Interviewer: The target is a Cupin 2 conserved barrel domain-containing protein from Candidatus Manganitrophaceae.

Target sequence: MPLSIRRWEKPGEPAQKVALEKELKAQGYQPEFWVDKPGTAYTHRKYPSETVLWILRGEAKITLGADTDTLRDGDRITLPPNTHYSLQVLGDKSLLWLIALKKKKK

Starting nanobody, numbered sequentially like the target: QVQLQESGGGLVQPGGSLRLSCIASGRTSSTFEIGWFRQVPGKERTFVSGILTIDGNTYYVNSVKGRFTISRDRAKNTVYLQMNSLKPEDTAVYYCAAETIDSPDYYWGQGTQVTVSS

Predicted starting complex, target first:
Amino acid sequence: MPLSIRRWEKPGEPAQKVALEKELKAQGYQPEFWVDKPGTAYTHRKYPSETVLWILRGEAKITLGADTDTLRDGDRITLPPNTHYSLQVLGDKSLLWLIALKKKKK
Amino acid sequence: QVQLQESGGGLVQPGGSLRLSCIASGRTSSTFEIGWFRQVPGKERTFVSGILTIDGNTYYVNSVKGRFTISRDRAKNTVYLQMNSLKPEDTAVYYCAAETIDSPDYYWGQGTQVTVSS
Repeated sequence: MPLSIRRWEKPGEPAQKVALEKELKAQGYQPEFWVDKPGTAYTHRKYPSETVLWILRGEAKITLGADTDTLRDGDRITLPPNTHYSLQVLGDKSLLWLIALKKKKK
Repeated sequence: QVQLQESGGGLVQPGGSLRLSCIASGRTSSTFEIGWFRQVPGKERTFVSGILTIDGNTYYVNSVKGRFTISRDRAKNTVYLQMNSLKPEDTAVYYCAAETIDSPDYYWGQGTQVTVSS
């Protein structure tokens, strides 16, 4: 399964939580903000609806099946419903990120 | 709720320096980033610099890297912005801003004017 990643296009302008949450809400998602310390890992997570994972600050390795990539400040990935993923916080910086599920799908 | 009070703005010649201060008070335990935005009349506030409260990592817009330094005195609940090599395009109202884990909005100070003019 190819990864649906959107890279941050403004590397000289750090992403801002308020702006990212506003964009997600306008797109029909409900964002939730998470802070994770270095070394944190999540395995075999999944959500019942289409989900966006959006990095505000930090670096994480994401794995979907056999596919792996690194997400950094401002990078986002879209997960189809019921997609298992794993995520590992990389380096010595905390990961600040948004998990946003699509609302009211039929 | 977080309350923010800026100080340190003023008039300075090009190439000069200023140090802005932002004292944070109220319920600051959920704040994850304190930083600075600036606003030129007729335009939106734009990010300048921020410092993460959890690990102290700092972030800058490219136009100020190498010239501005953000720092935090945790004991005084104060964030500083040291502004060196000031240019006329740095002229703006500078706002201290706080972001918290549980709110979708910024907390803002009142702003402090920085004017760089010969």

Designer: All structures and changes in binding here are computed, not measured.

Interviewer: The first round swaps the binder's Phe32 to Leu, Asn57 to Phe and Tyr59 to Phe. What happens?

Designer: Predicted binding is much weaker, and no reliable pose emerges. In the starting design, Phe32 in CDR1 rests against the target's Lys17, Phe33, Leu56 and Leu96. Leucine may fill that largely hydrophobic patch poorly, though the CDR2 swaps also alter contacts with target Lys93 and Arg57.

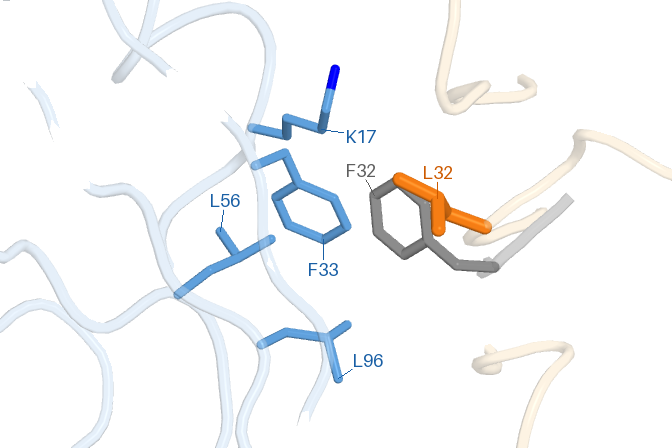
Binder Phe32 to Leu near target Lys17, Phe33, Leu56 and Leu96, with the old side chain gray, the new one orange and target residues blue. Each close-up shows one of several predicted models, with close polar atoms joined by dashes; the description keeps to bonds found in a majority of the models.

Interviewer: What about Phe32 to Val, Tyr59 to Arg and Ser103 to Leu?

Designer: These are predicted to be very harmful, leaving the pose uncertain. Valine is smaller still, and arginine puts positive charge where Tyr59 touched the target's Arg57, so either could contribute.

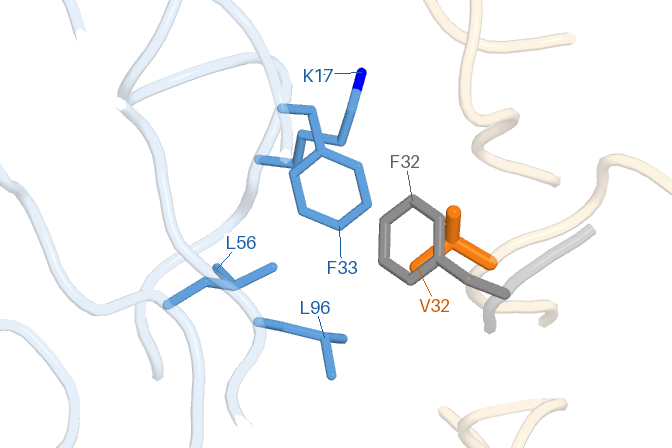
Binder Phe32 to Val near target Lys17, Phe33, Leu56 and Leu96.

Interviewer: And Phe32 to Leu with Ser103 to Ile and Asp105 to His?

Designer: The modelled interface deteriorates sharply, again without a dependable pose. In CDR3, Ser103 made a backbone hydrogen bond to target Lys17, and Asp105 only grazed target Val18. Losing the Phe32 ring is the common thread so far.

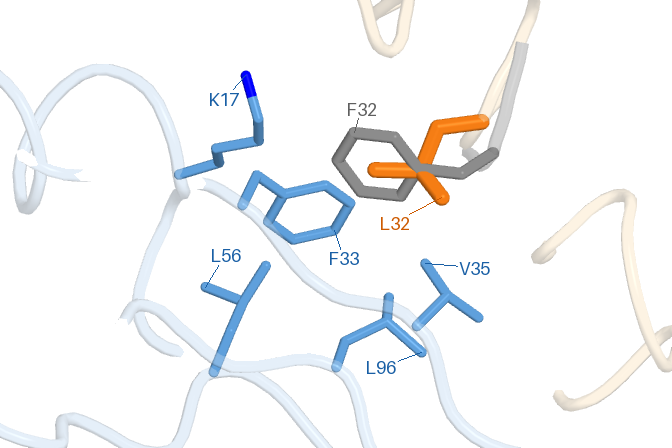
Binder Phe32 to Leu near target Lys17, Phe33, Val35, Leu56 and Leu96.

Interviewer: Next come the binder's Glu33 to Ser, Ile101 to Tyr and Pro104 to Ser.

Designer: Predicted binding is stronger, and this becomes the best design so far. The larger Tyr101 keeps isoleucine's contact with target Phe33 and also reaches Val35. Pro104 only brushed the target's helix, whereas serine hydrogen-bonds to its Glu21 and Lys25. These CDR3 gains plausibly outweigh losing Glu33's salt bridge to target Arg57.

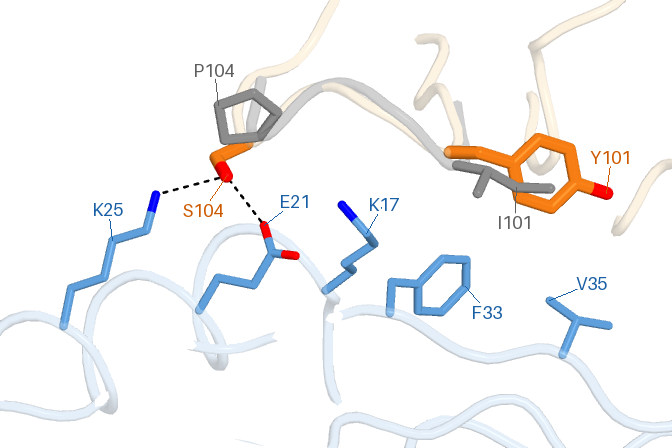
Binder Pro104 to Ser and Ile101 to Tyr near target Lys17, Glu21, Lys25, Phe33 and Val35.

Interviewer: From there, how do Phe32 to Asn, Tyr59 to Asp and Tyr101 to Glu fare?

Designer: They are expected to hurt badly, and the binder cannot be placed with confidence. Polar groups replace both rings that lay against the target's Phe33, probably a poor match for that oily surface.

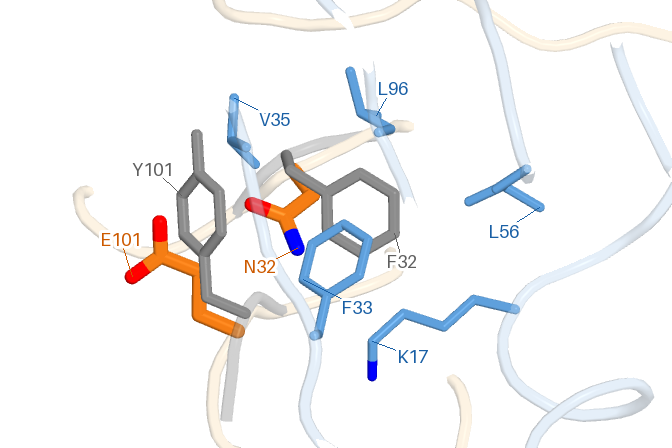
Binder Phe32 to Asn and Tyr101 to Glu, overlaid on the earlier pose, near target Lys17, Phe33, Val35, Leu56 and Leu96.

Interviewer: Suppose Phe32 goes to Ala, Asp105 to Glu and Tyr106 to Phe.

Designer: That is computed to be highly unfavorable. Alanine scarcely reaches target Phe33 and loses the rest of the patch. Glu105 only skims target Val18 and Lys22. Phe106 keeps target Val18 and adds Gln16, but this and other new contacts apparently cannot replace the ring at 32.

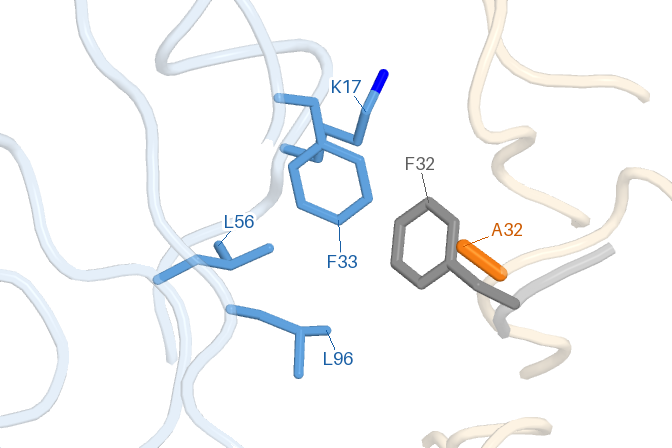
Binder Phe32 to Ala near target Lys17, Phe33, Leu56 and Leu96.

Interviewer: What of Asp55 to His, Asn57 to Glu and Tyr101 to Trp?

Designer: Predicted binding is far weaker, which the contacts don't explain. Trp101 still covers target Phe33 and Val35, Glu57 gains a salt bridge to target Lys93, and His55 gives up only a faint touch on that lysine.

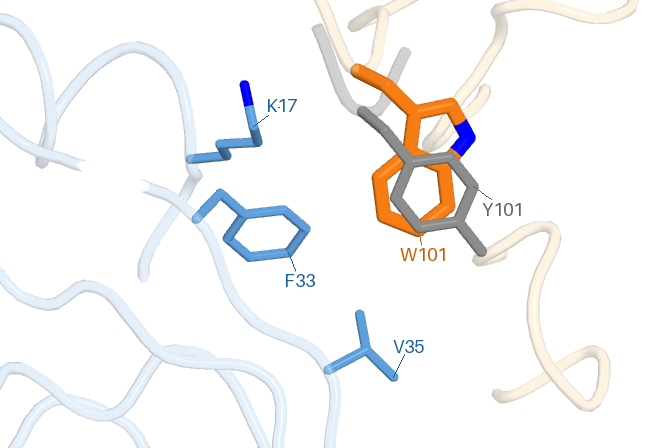
Binder Tyr101 to Trp near target Lys17, Phe33 and Val35.

Interviewer: Then Leu52 to Gly, Ser104 to Leu and Tyr106 to Ser?

Designer: The modelled interface deteriorates greatly. Glycine gives up Leu52's packing on target Arg57 and Leu96, Leu104 has no hydroxyl to bond with target Glu21 and Lys25, and the short Ser106 hardly reaches target Val18. Any of these losses could matter.

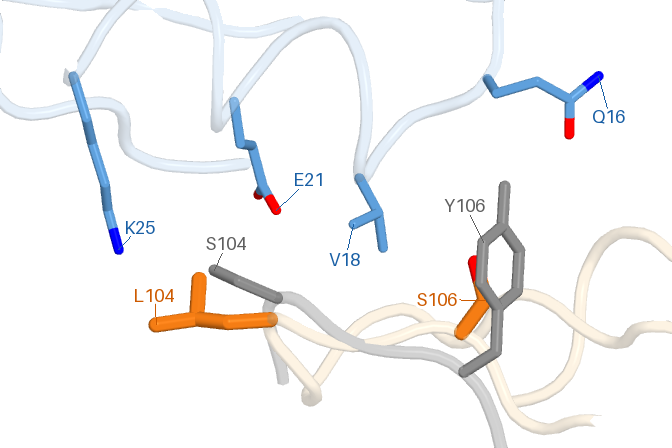
Binder Ser104 to Leu and Tyr106 to Ser near target Gln16, Val18, Glu21 and Lys25.

Interviewer: At the same positions, how about Leu52 to Gln, Ser104 to Thr and Tyr106 to Phe?

Designer: These too are predicted to be very harmful. Gln52 only grazes leucine's former partners, while Phe106 keeps target Val18 and adds Gln16. Thr104 has a hydroxyl yet loses serine's hydrogen bonds, perhaps because its extra methyl group alters the fit.

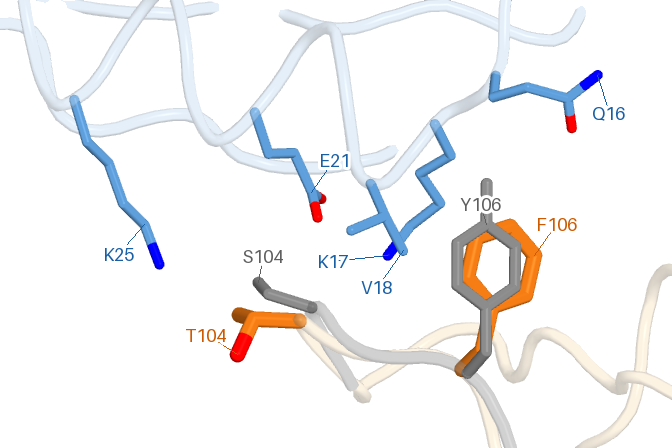
Binder Ser104 to Thr and Tyr106 to Phe near target Gln16, Lys17, Val18, Glu21 and Lys25.

Interviewer: Another round has Asn57 to Asp, Glu99 to Met and Ser104 to Leu.

Designer: Predicted binding is much weaker, and the pose moves. Asp57 gains salt bridges to target Arg57 and Lys93, and Met99 settles against target Lys17 and Val18. However, Leu104 trades hydrogen bonds for packing, and Phe32 slips off target Leu56, losses that may outweigh the gains.

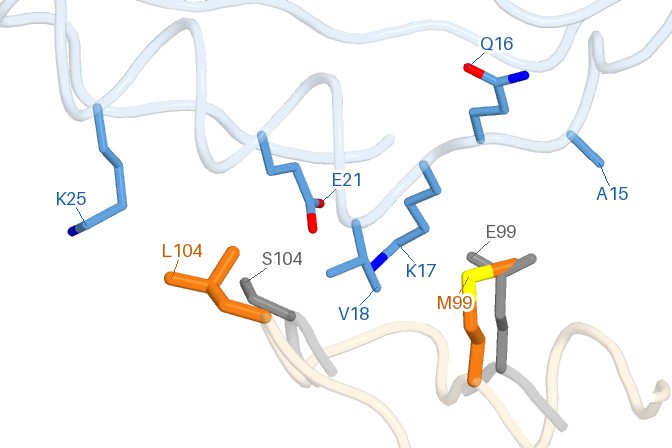
Binder Ser104 to Leu and Glu99 to Met near target Ala15, Gln16, Lys17, Val18, Glu21 and Lys25.

Interviewer: What do Leu52 to Ile, Tyr101 to Leu and Ser103 to Arg do?

Designer: They are expected to hurt. Ile52 keeps target Leu96 but loses Arg57, Leu101 keeps target Phe33 but loses Val35, and Arg103 drops the backbone hydrogen bond to target Lys17.

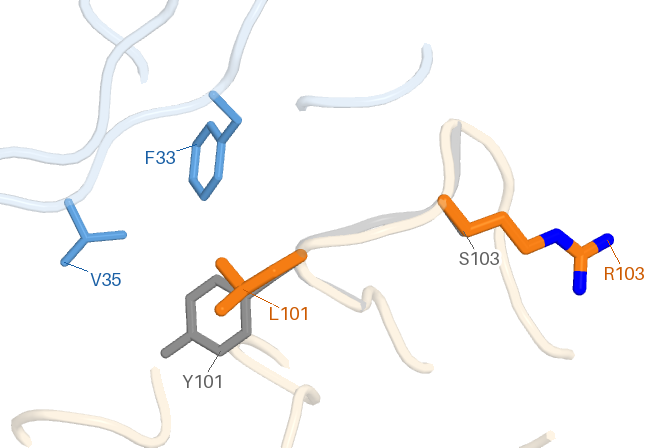
Binder Tyr101 to Leu and Ser103 to Arg near target Phe33 and Val35.

Interviewer: And Tyr101 to Leu alongside Gly56 to Asp and Tyr106 to Pro?

Designer: The combination is computed to be unfavorable. Leu101 again misses target Val35. Asp56, like glycine, makes no lasting contact. Pro106 still touches target Val18, but Ser104 loses its bond to target Lys25, possibly because proline reshapes the loop.

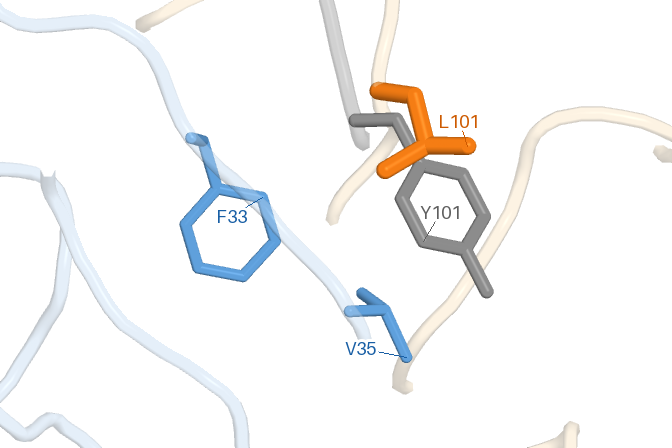
Binder Tyr101 to Leu near target Phe33 and Val35.

Interviewer: How about Tyr59 to Glu, Ser104 to Met and Tyr106 to Ile?

Designer: Predicted binding is weaker. Glu59 gains a salt bridge to target Arg57, and Ile106 keeps target Val18, but CDR2 loses contact with target Leu96 and Lys93. Met104 lies against target Glu21, Lys22 and Lys25 without serine's hydrogen bonds, suggesting again that packing is a poor substitute there.

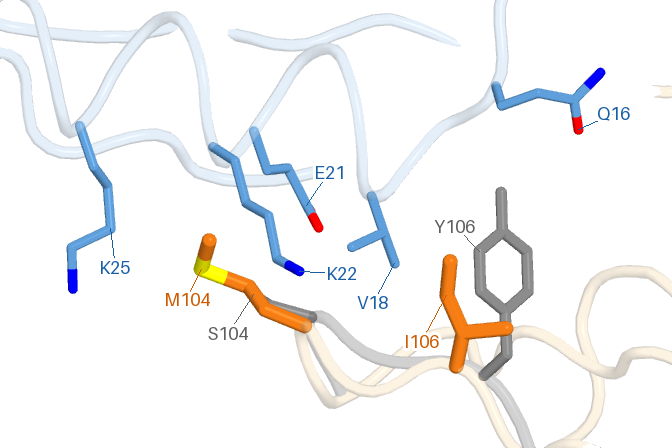
Binder Ser104 to Met and Tyr106 to Ile near target Gln16, Val18, Glu21, Lys22 and Lys25.

Interviewer: Now take Ser29 to Phe, Asn57 to Glu and Asp105 to Glu.

Designer: The modelled interface improves, making this the best design so far. Glu57 forms salt bridges with target Arg57 and Lys93, Asp55 also pairs with that arginine, and the longer Glu105 reaches target Lys22. Position 29 stays clear of the target, Leu52 loses its packing, and Tyr59 moves from target Arg57 to Pro14. Charge pairing probably helps, though both glutamates appeared earlier in designs that fared poorly, so context matters.

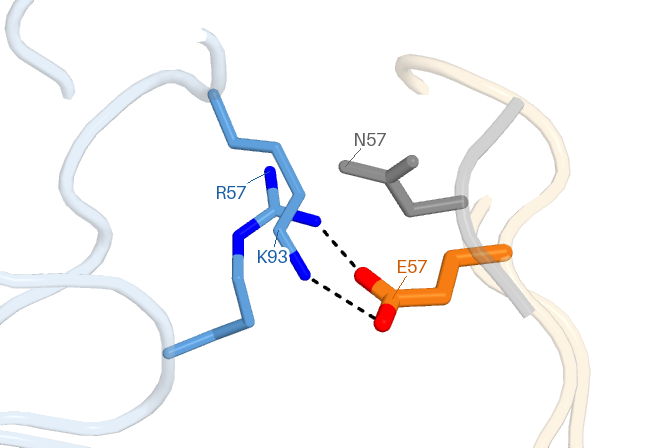
Binder Asn57 to Glu near target Arg57 and Lys93.

Interviewer: On that design, what about Phe32 to His, Glu57 to Tyr and Glu99 to Arg?

Designer: They are predicted to be severely harmful, with no trustworthy pose. Histidine offers the hydrophobic patch a more polar ring, and tyrosine cannot make Glu57's salt bridges. Arginine replaces a glutamate that was hydrogen-bonding to the backbone of target Lys17 and Val18.

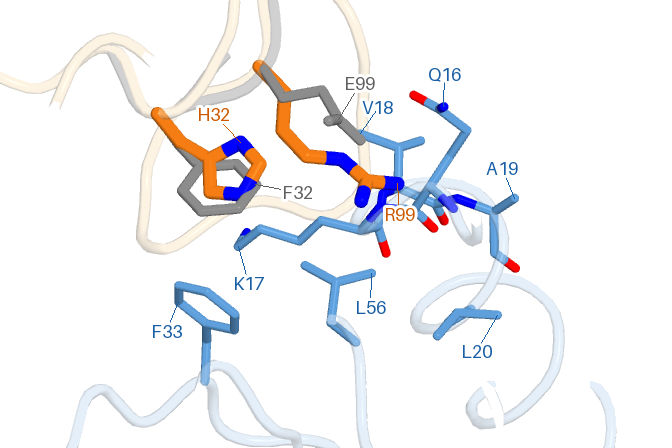
Binder Phe32 to His and Glu99 to Arg, overlaid on the earlier pose, near target Gln16, Lys17, Val18, Ala19, Leu20, Phe33 and Leu56.

Interviewer: And Tyr101 to Asp, Ser104 to Arg and Tyr106 to Gly?

Designer: Predicted binding is far weaker, and the pose is unresolved. CDR3 loses the rings that touched target Phe33 and Val18, and a long positive side chain replaces the serine beside target Lys25. All are plausible causes.

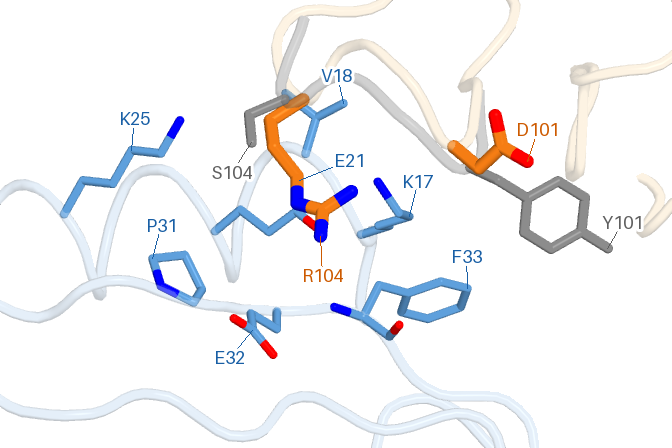
Binder Ser104 to Arg and Tyr101 to Asp, overlaid on the earlier pose, near target Lys17, Val18, Glu21, Lys25, Pro31, Glu32 and Phe33.

Interviewer: What happens with Gly56 to Asp, Glu57 to Asp and Tyr59 to Pro?

Designer: These are expected to help, and they carry forward. Asp57 keeps the salt bridges to target Arg57 and Lys93, Pro59 keeps the contact with target Pro14, and Asp56 makes no stable contact. The framework's Asn62 regains a backbone hydrogen bond with target Gly12. CDR2 may sit more comfortably, but no single swap can be credited.

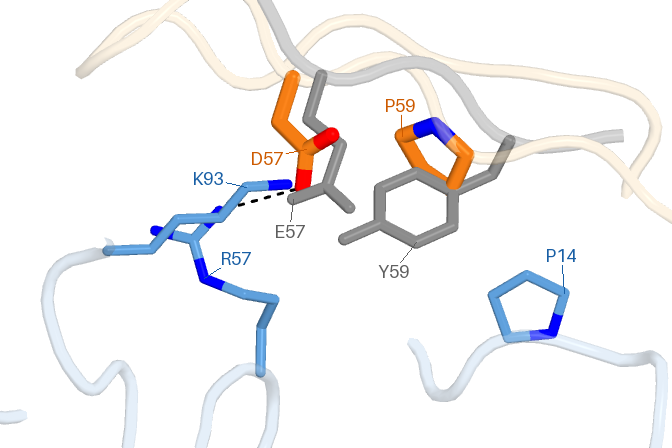
Binder Glu57 to Asp and Tyr59 to Pro near target Pro14, Arg57 and Lys93.

Interviewer: Which design is best overall?

Designer: That one, with a confidently modelled interface and much stronger predicted binding than the start. It carries Phe29, Ser33, Asp56, Asp57, Pro59, Tyr101, Ser104 and Glu105.

Final sequence: QVQLQESGGGLVQPGGSLRLSCIASGRTFSTFSIGWFRQVPGKERTFVSGILTIDDDTPYVNSVKGRFTISRDRAKNTVYLQMNSLKPEDTAVYYCAAETYDSSEYYWGQGTQVTVSS

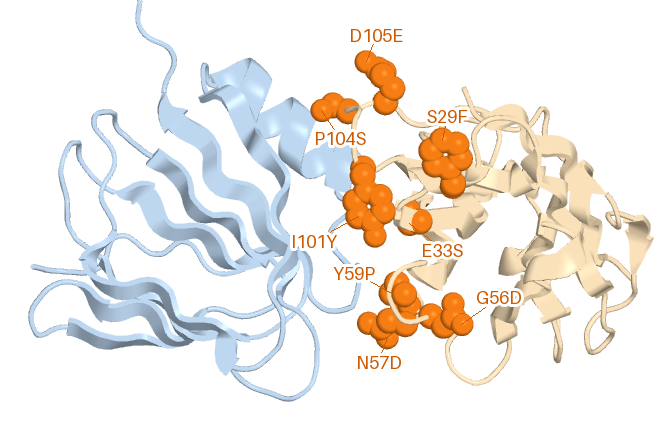
The final complex, with the target pale blue, the binder pale orange and side chains that differ from the start as orange spheres.

Interviewer: So what does this target want from a binder?

Designer: The predictions favor aromatic cover for its hydrophobic surface: binder Phe32 against target Lys17, Phe33, Leu56 and Leu96, Tyr101 on target Phe33, and Tyr106 on target Val18. They favor acids facing its positive charges, with binder Asp55 and Asp57 at target Arg57, Asp57 also at Lys93, and Glu105 at Lys22. At binder position 104 they prefer a small serine bonding to target Glu21 and Lys25.

Binder Glu99, Thr100 and Ser103 add hydrogen bonds around target Lys17, while Phe47, Pro59 and Asn62 hold the target's loop from Gly12 to Gln16.

They disfavor smaller or more polar residues at binder position 32, replacing Tyr101 or Tyr106, and bulk at 104, and extra salt bridges do not rescue such designs. Because every swap comes with others, these preferences remain inferences.